# Editing an antibody Fv against a Cyanovirin-N domain-containing protein

The target is a Cyanovirin-N domain-containing protein: MKFFALTPLLLSIGGAAANARYCLCAADGNGEDQATRRVCNRYIEGVLKMNDGGSVHLGKTSDGLDHDLCVGDTDDAFIWEDFGRQCQEIGKVASLNCWRDDD

The starting Fv, numbered sequentially along each chain, is: VH: EVQLVESGGGLIQPGGSLRLSCAASGLTVSDNFMHWVRQAPGKGLEWVSVLQSPSLTYYADSVKGRFTISRNNSKNTLYLQMNSLRAEDTAIYYCARQKRFYLDSWGQGTLVTVSS VL: DIQMTQSPSSVSASVGDRVTITCRASQGIGKNLAWYQQKPGKAPQLLIYAASNLQSGVPPRFSGSGSGTDFTLTITSLQPEDFASYYCQQPGSWGRFTFGGGTKVEIK

Predicted starting complex, target first:
Amino acid sequence: MKFFALTPLLLSIGGAAANARYCLCAADGNGEDQATRRVCNRYIEGVLKMNDGGSVHLGKTSDGLDHDLCVGDTDDAFIWEDFGRQCQEIGKVASLNCWRDDD
Amino acid sequence: EVQLVESGGGLIQPGGSLRLSCAASGLTVSDNFMHWVRQAPGKGLEWVSVLQSPSLTYYADSVKGRFTISRNNSKNTLYLQMNSLRAEDTAIYYCARQKRFYLDSWGQGTLVTVSS
Amino acid sequence: DIQMTQSPSSVSASVGDRVTITCRASQGIGKNLAWYQQKPGKAPQLLIYAASNLQSGVPPRFSGSGSGTDFTLTITSLQPEDFASYYCQQPGSWGRFTFGGGTKVEIK
């Protein structure tokens, strides 16, 4: 059977997901620590694969908010949409926040 | 140095359309959560929209269904397509970069005037 | 959506005065609050983040405090360059950001 490889037709349209080193789940003006912990533990335990193949750990934001933060090795550690999907699915939280280390 | 430069503002009749552009340098638009914030003359700041990714976009209720946020990665440019414009959309429109929970870089703004 | 109520809407003050601006959230937001300064004819600039942390380059005469629903921005000795509008902001659910109504600090 000839398979239409729709992937190539959809792949390059500028919709590529962005990557980040730091991610958390967020709700109602706050980080959602339980959701962040649950999602991050799936990466730590290898249920979910790191995009850069690197290490991952649970940390804290350092800006006085003291929220749980999922931390990878590089700015390619997390694909934003994948982390956000996990926040919704596992943590029941519809919002996410991710950022790179270049600041 | 981060720079954000808005353009595309102008005078338009009610019901018209405009597309605003925000050209970025010193950051990559696709690597950042990017926002539009507007300010009516003599009034305060009003959040309009955020682009987190092509599939993660959010809008203020006042513009939902009329405005579309997007980007062109090869041009490193953020856009706001504004349709069905109303007098209450008259404002200076700023683009801004989110860092963590805050907007740490802002453009200079572009004025949109909706008037007959 | 969380409503942000900012007061006063304006204040007239002299150089050297102590100015206090308040911001109240309709729900608890922990310390997820930022303050922005907007000088006439300019874009806003981040001043304070996480309720009390000064952004790099912000003079120590600025300070922020509060948690939960009640927040305060204080300028302990007003300088000529501080005559501006000030806005509080919180990051909301669903990527939304919410701003207070603003406070214009004017020369007396």

All structures and outcomes here are computed, not measured, and real binding may differ.

## VL K31V

The verdict on VL K31V is a large drop in predicted binding. VL Lys31, in CDR-L1, only grazes target Gly64 and Leu65, yet with valine there the Fv cannot be placed reliably on the target. Such light contacts do not explain so large a loss. The starting design remains the incumbent, the best design so far and the basis for the next variant.

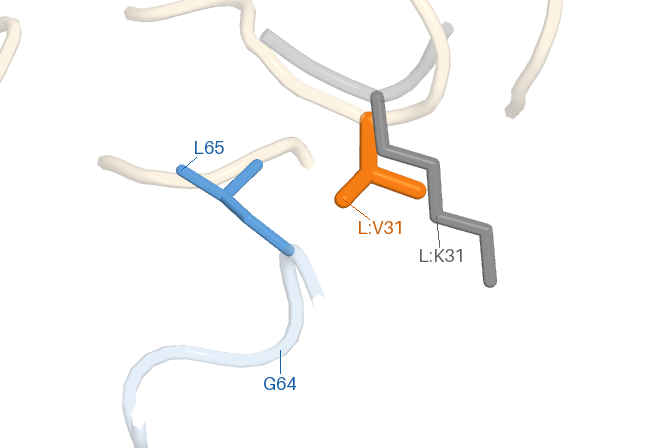
VL K31V, with the old side chain in gray, the new one in orange, and target Gly64 and Leu65 in blue. Each close-up shows one of several predicted models, with close polar atoms joined by dashes; the text goes by what most predictions agree on, which may be fewer bonds.

## VL N32F

For binding to the target, VL N32F is predicted to be harmful. VL Asn32, in CDR-L1, hydrogen-bonds to target Asn30, His67 and the Gly29 backbone, while resting against Gly29 and Leu65. Phenylalanine gives no dependable pose. Its ring cannot replace the amide's hydrogen bonds, which is a likely reason for the loss.

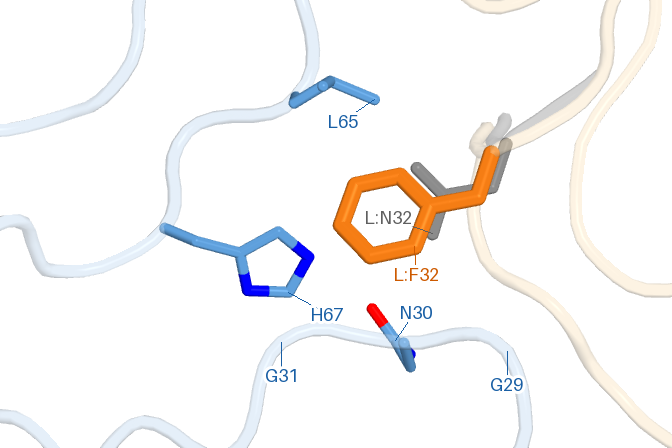
VL N32F beside target Gly29, Asn30, Leu65 and His67.

## VH F101Y

VH F101Y brings a large loss in modelled complex formation. VH Phe101, in CDR-H3, lies against target Leu24 and Leu65, whereas the tyrosine variant's placement is uncertain. Tyrosine adds only a hydroxyl, but burying a polar group among leucines is costly, and this patch may also lack room for it.

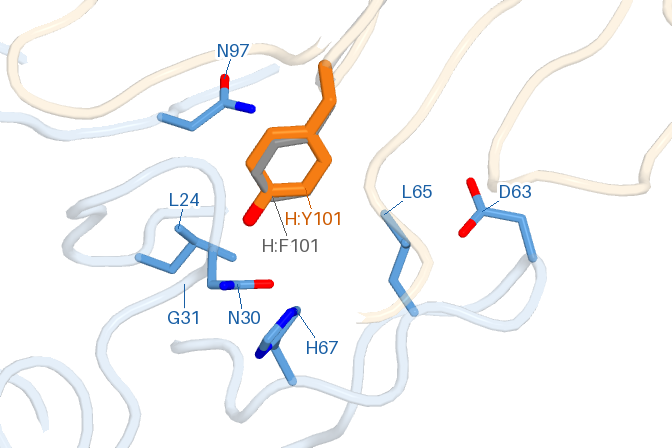
VH F101Y among target residues including Leu24, Leu65 and His67.

## VH R100L

The VH R100L variant is expected to bind far less strongly. VH Arg100, in CDR-H3, leans on target Trp99 and hydrogen-bonds through its backbone to target Asn97. Leucine could in principle keep that bond, but no reliable complex emerges. This suggests that the side chain's reach or positive charge matters.

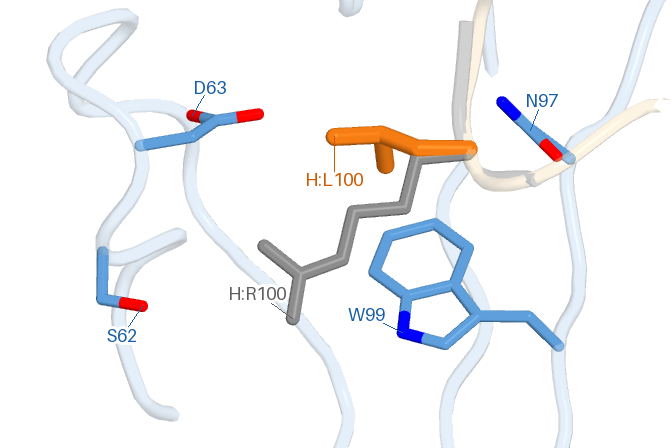
VH R100L laid onto the incumbent's pose, with target Asp63, Asn97 and Trp99.

## VH S30L and VH S55T

Relative to the incumbent, VH S30L with VH S55T seems to leave predicted complex formation unaffected. In CDR-H1, VH Ser30 skims target Ala18 and Trp80, while leucine settles against target Ala16 and Ala18. In CDR-H2, VH Thr55 keeps serine's hydrogen bond to target Glu81 and adds packing there, but VH Ser53 loses its own packing against that glutamate. The gains and loss may cancel, and neither edit is kept.

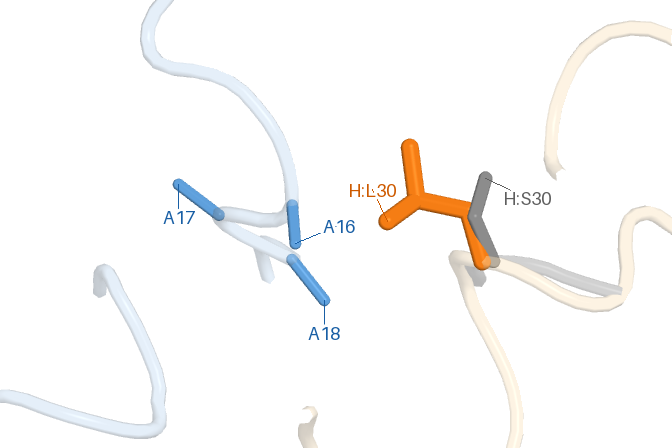
VH S30L next to target Ala16, Ala17 and Ala18.

## VL Y49V and VL A50E

The variant with VL Y49V and VL A50E looks, as modelled, like a far worse binder than the incumbent. Framework VL Tyr49 originally contacts target Asp63, and VL Ala50 in CDR-L2 contacts target Leu65. The edited Fv has no trustworthy pose. Valine removes a broad ring, and glutamate may crowd the leucine or repel the aspartate, but the two effects cannot be separated.

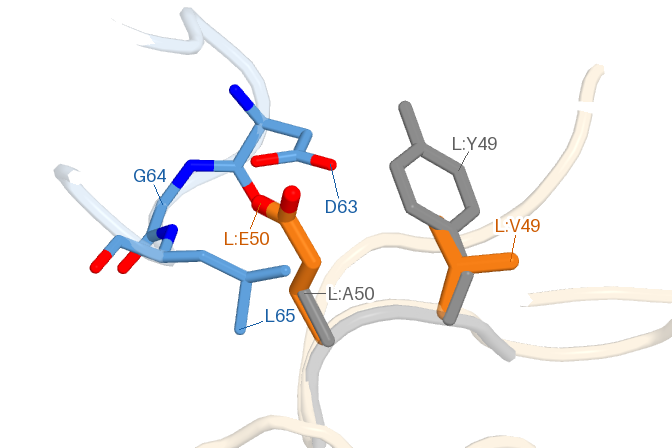
VL Y49V and VL A50E laid onto the incumbent's pose, with target Asp63, Gly64 and Leu65.

## VL N32D

The verdict on VL N32D is sharply reduced predicted binding. Aspartate is nearly the same shape as VL Asn32, yet the complex becomes poorly defined. An amide can donate hydrogen bonds, whereas a carboxylate only accepts them and carries a charge. Either difference could upset the bonding to target Gly29, Asn30 and His67.

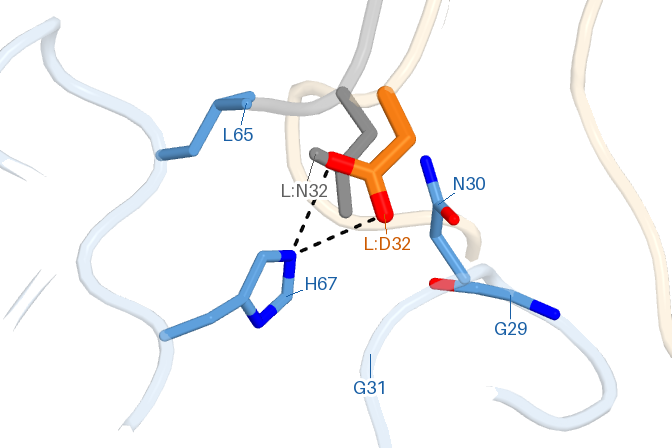
VL N32D with target Gly29, Asn30, Leu65 and His67.

## VH Q52E

For binding to the target, VH Q52E is predicted to be very harmful. VH Gln52, in CDR-H2, makes only glancing contact with target Trp80 and Leu96, and the glutamate variant cannot be positioned with confidence. The contacts explain little, although a charge beside these hydrophobic residues may be hard to accommodate.

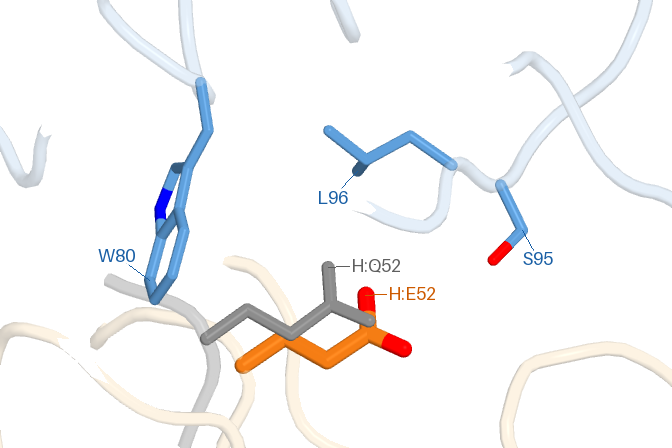
VH Q52E near target Trp80, Ser95 and Leu96.

## VL N32R

The computed consequence of VL N32R for complex formation is a large loss. VL Asn32 fits against target Gly29 and Leu65, but arginine leaves no credible pose. Arginine is a good hydrogen-bond donor, so donating is apparently not enough. The site probably also needs a short, neutral side chain.

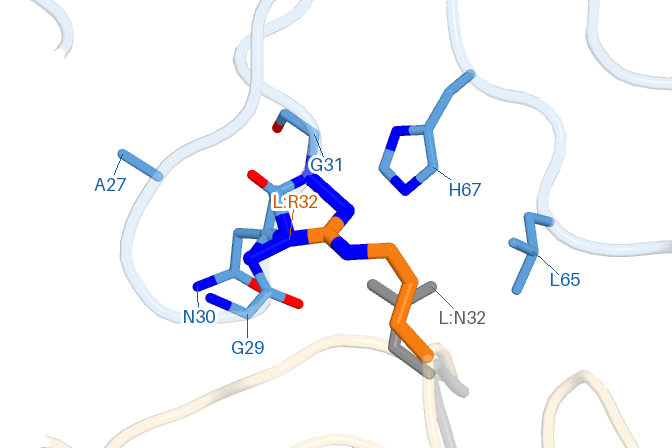
VL N32R amid target residues including Gly29, Asn30, Leu65 and His67.

## VH D31S and VL S93K

The variant with VH D31S and VL S93K is expected to bind about as strongly as the incumbent. In CDR-H1, VH Ser31 still touches target Arg100 but gives up aspartate's salt bridge to it. In CDR-L3, VL Lys93 replaces serine's hydrogen bonds to target Asp28 with simple packing. These polar contacts may be dispensable, unless one edit offsets the other. Neither is carried forward.

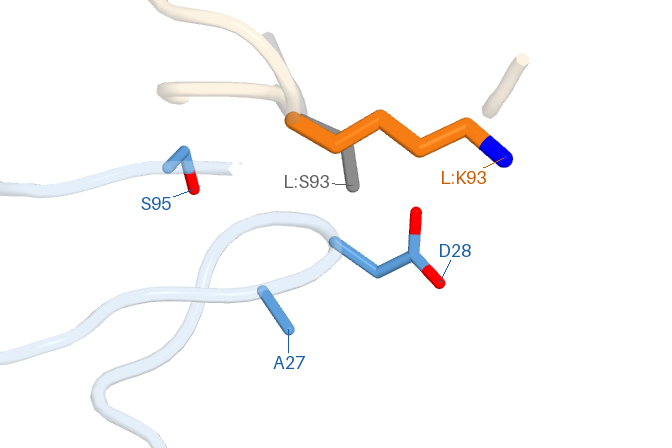
VL S93K alongside target Ala27, Asp28 and Ser95.

## VL I29F

Relative to the incumbent, VL I29F strongly disfavors modelled complex formation. VL Ile29, in CDR-L1, only brushes target Asp28, Gly29 and Asn30, and phenylalanine leaves the binding arrangement unresolved. Lost contacts hardly account for this. A differently shaped side chain might instead disturb the loop that presents VL Asn32.

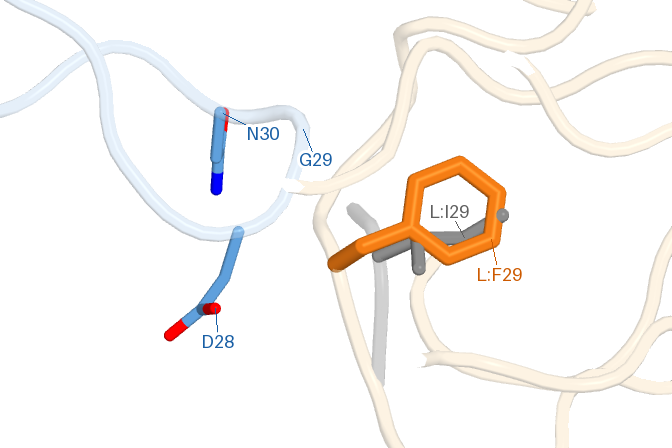
VL I29F beside target Asp28, Gly29 and Asn30.

## VL Y49L and VL N53K

The variant with VL Y49L and VL N53K looks, in the prediction, like neither a better nor a worse binder than the incumbent. VL Leu49 scarcely reaches target Asp63, against which tyrosine rests. In CDR-L2, VL Lys53 lies against that aspartate, replacing asparagine's hydrogen bond to its backbone. VH Phe101 also gains contact with target His67. This area appears to tolerate some rearrangement, but the incumbent stays.

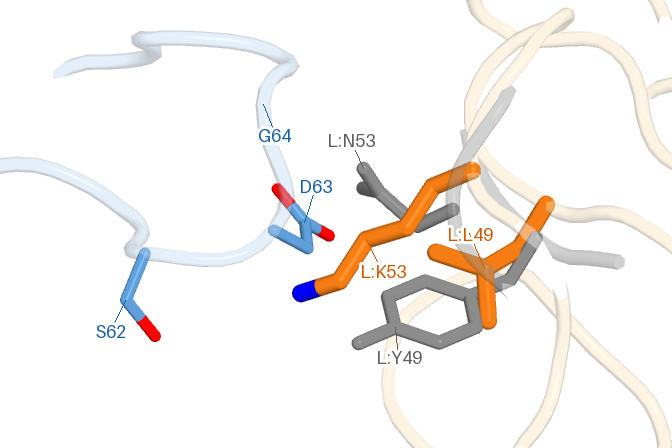
VL Y49L and VL N53K with target Ser62, Asp63 and Gly64.

## VH F33P

The verdict on VH F33P is much weaker predicted binding. VH Phe33, in CDR-H1, sits against target Trp80, Leu96 and Asn97, a largely hydrophobic surface well suited to its ring. Proline yields no convincing complex. It removes that ring and constrains the backbone, and both changes may contribute.

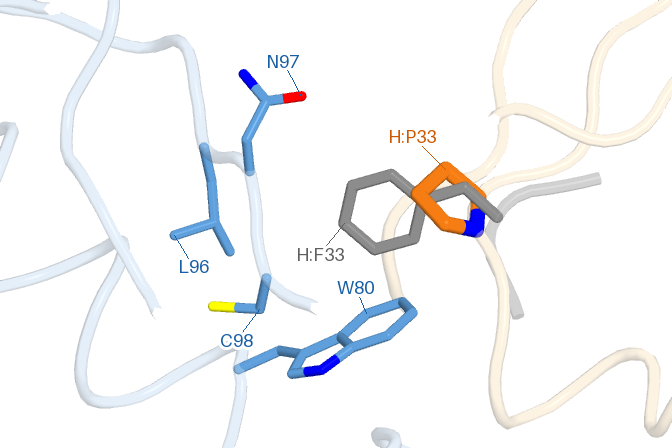
VH F33P near target Trp80, Leu96, Asn97 and Cys98.

## VL G28P

For binding to the target, VL G28P is predicted to be inconsequential. VL Gly28, in CDR-L1, lightly touches target Asp28 and Asn30, and proline keeps only the faint contact with Asn30. This peripheral position seems to accept a stiffer backbone without benefiting, and the edit is not kept.

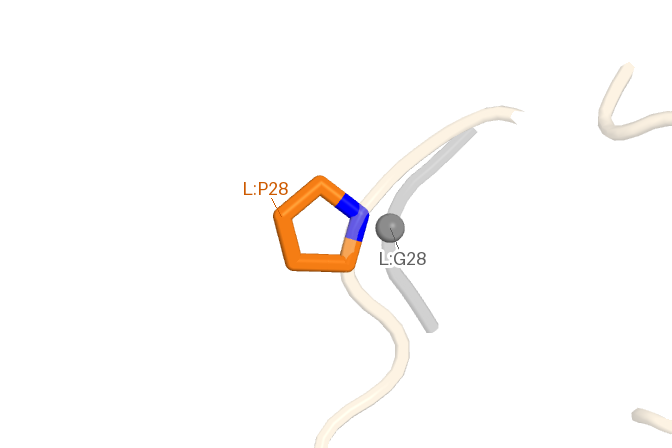
VL G28P, with no target residue close enough to be drawn.

## VH R100K and VL P91L

Together, VH R100K and VL P91L bring a gain in modelled complex formation. VH Lys100 keeps arginine's backbone hydrogen bond to target Asn97 and its contact with target Trp99, and adds a salt bridge to target Asp63. In CDR-L3, VL Leu91 retains the backbone-to-backbone bond with target Gly29 but loses proline's packing there.

Elsewhere, VH Phe33 now reaches target Cys98, VH Gln98 hydrogen-bonds to target Asn97, and VL Ala50 meets target Asp63. The salt bridge or a subtle reseating of the Fv could explain the gain, but neither edit is tested alone. Both are carried forward in the new incumbent.

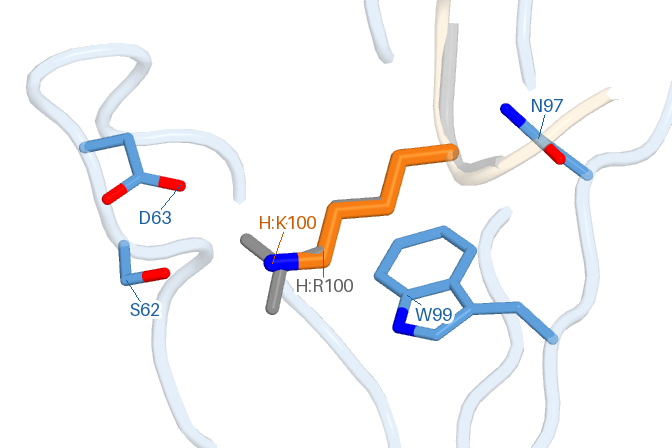
VH R100K with target Ser62, Asp63, Asn97 and Trp99.

## VH K100S and VL I29T

The variant with VH K100S and VL I29T is expected to bind far less strongly. Its pose is too uncertain to read contacts from. Serine is uncharged and probably too short to replace VH Lys100 against target Asp63 and Trp99. Threonine puts a polar group in place of VL Ile29, which grazes target Gly29 and Asn30. Both positions are sensitive in earlier variants, so either edit could be responsible.

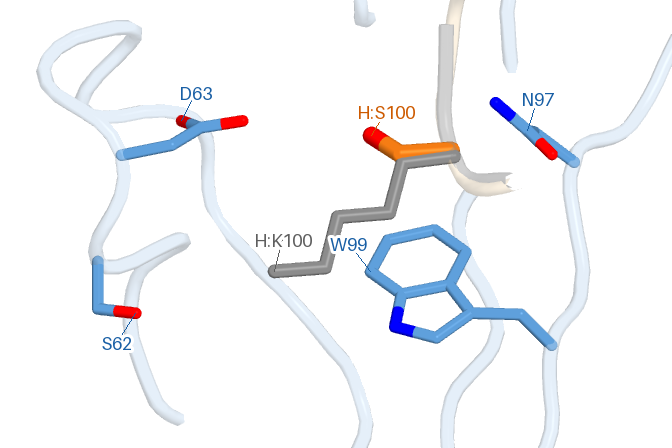
VH K100S near target Ser62, Asp63, Asn97 and Trp99.

## VL N32W

Relative to the incumbent, VL N32W is predicted to disfavor complex formation heavily. In this incumbent, VL Asn32 nestles against target Gly29 and hydrogen-bonds to its backbone. Tryptophan gives no well-defined complex and is probably too bulky for that close approach. Aromatic, acidic and basic replacements all lose here, which points to a need for the small neutral amide.

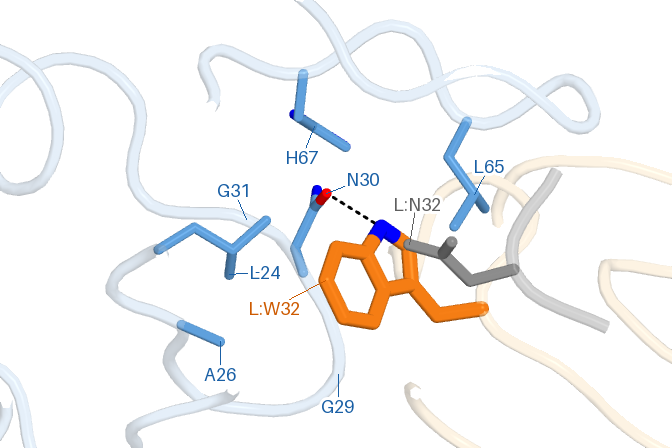
VL N32W among target residues including Gly29, Asn30, Leu65 and His67.

## VH D31Y

The VH D31Y variant looks, as modelled, like a far better binder than the incumbent. At this stage VH Asp31 touches target Arg100 without the starting design's salt bridge. Tyrosine keeps that contact and extends to target Asp102 and Asp103, while VH Thr28 gains a backbone-to-backbone hydrogen bond with Asp103.

The broad ring plausibly gives the target's C-terminal tail a surface to lie on, which neither aspartate nor the earlier serine offers. This edit is made alone, so the gain belongs to it, and it is kept.

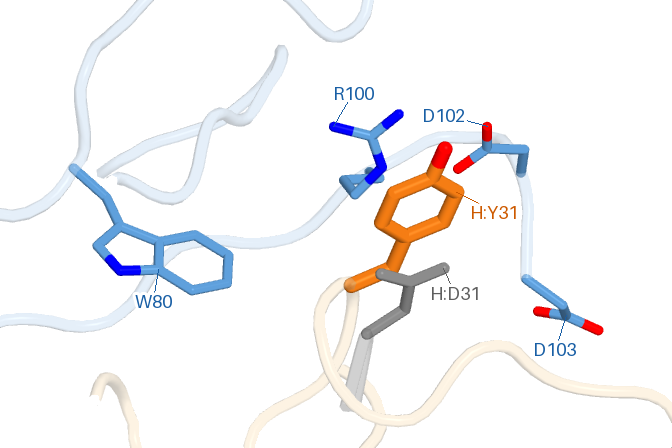
VH D31Y with target Trp80, Arg100, Asp102 and Asp103.

## The design with VH D31Y, VH R100K and VL P91L

The best design overall carries these three edits. Its interface is modelled with confidence, and it is predicted to bind far better than the starting Fv.

Its sequence is: VH: EVQLVESGGGLIQPGGSLRLSCAASGLTVSYNFMHWVRQAPGKGLEWVSVLQSPSLTYYADSVKGRFTISRNNSKNTLYLQMNSLRAEDTAIYYCARQKKFYLDSWGQGTLVTVSS VL: DIQMTQSPSSVSASVGDRVTITCRASQGIGKNLAWYQQKPGKAPQLLIYAASNLQSGVPPRFSGSGSGTDFTLTITSLQPEDFASYYCQQLGSWGRFTFGGGTKVEIK

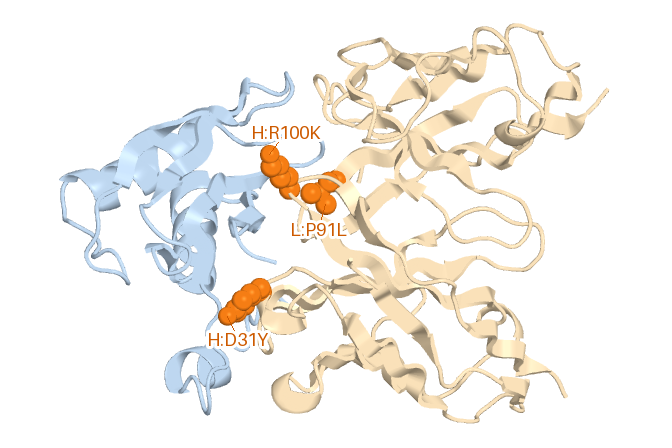
The whole final complex, with the target in pale blue, the binder in pale orange, and the VH D31Y, VH R100K and VL P91L side chains as orange spheres.

## What this target wants from a binder

The predictions favor aromatic side chains at three VH positions: Tyr31 against the target's C-terminal tail, Phe33 against target Trp80 and Leu96 to Cys98, and Phe101, without an added hydroxyl, against target Leu65. They also favor a long, positive side chain at VH position 100, beside target Trp99. Lysine there does best in combination with VL Leu91, although its salt bridge to target Asp63 is absent from the final model and may not be essential.

Polar contacts surround this packing. VL Asn32 and the VL Leu91 backbone hold target Gly29, VH Ser53 hydrogen-bonds to target Glu81, and VH Arg97 and Lys99 form salt bridges with target Asp103.

The predictions argue against replacing the small neutral amide of VL Asn32, or putting proline at VH position 33, glutamate at VH position 52, valine at VL position 31 or phenylalanine at VL position 29. They also disfavor pairing VL Y49V with VL A50E. Several of these positions hardly touch the target in the starting design, so light contact does not make a residue safe to edit.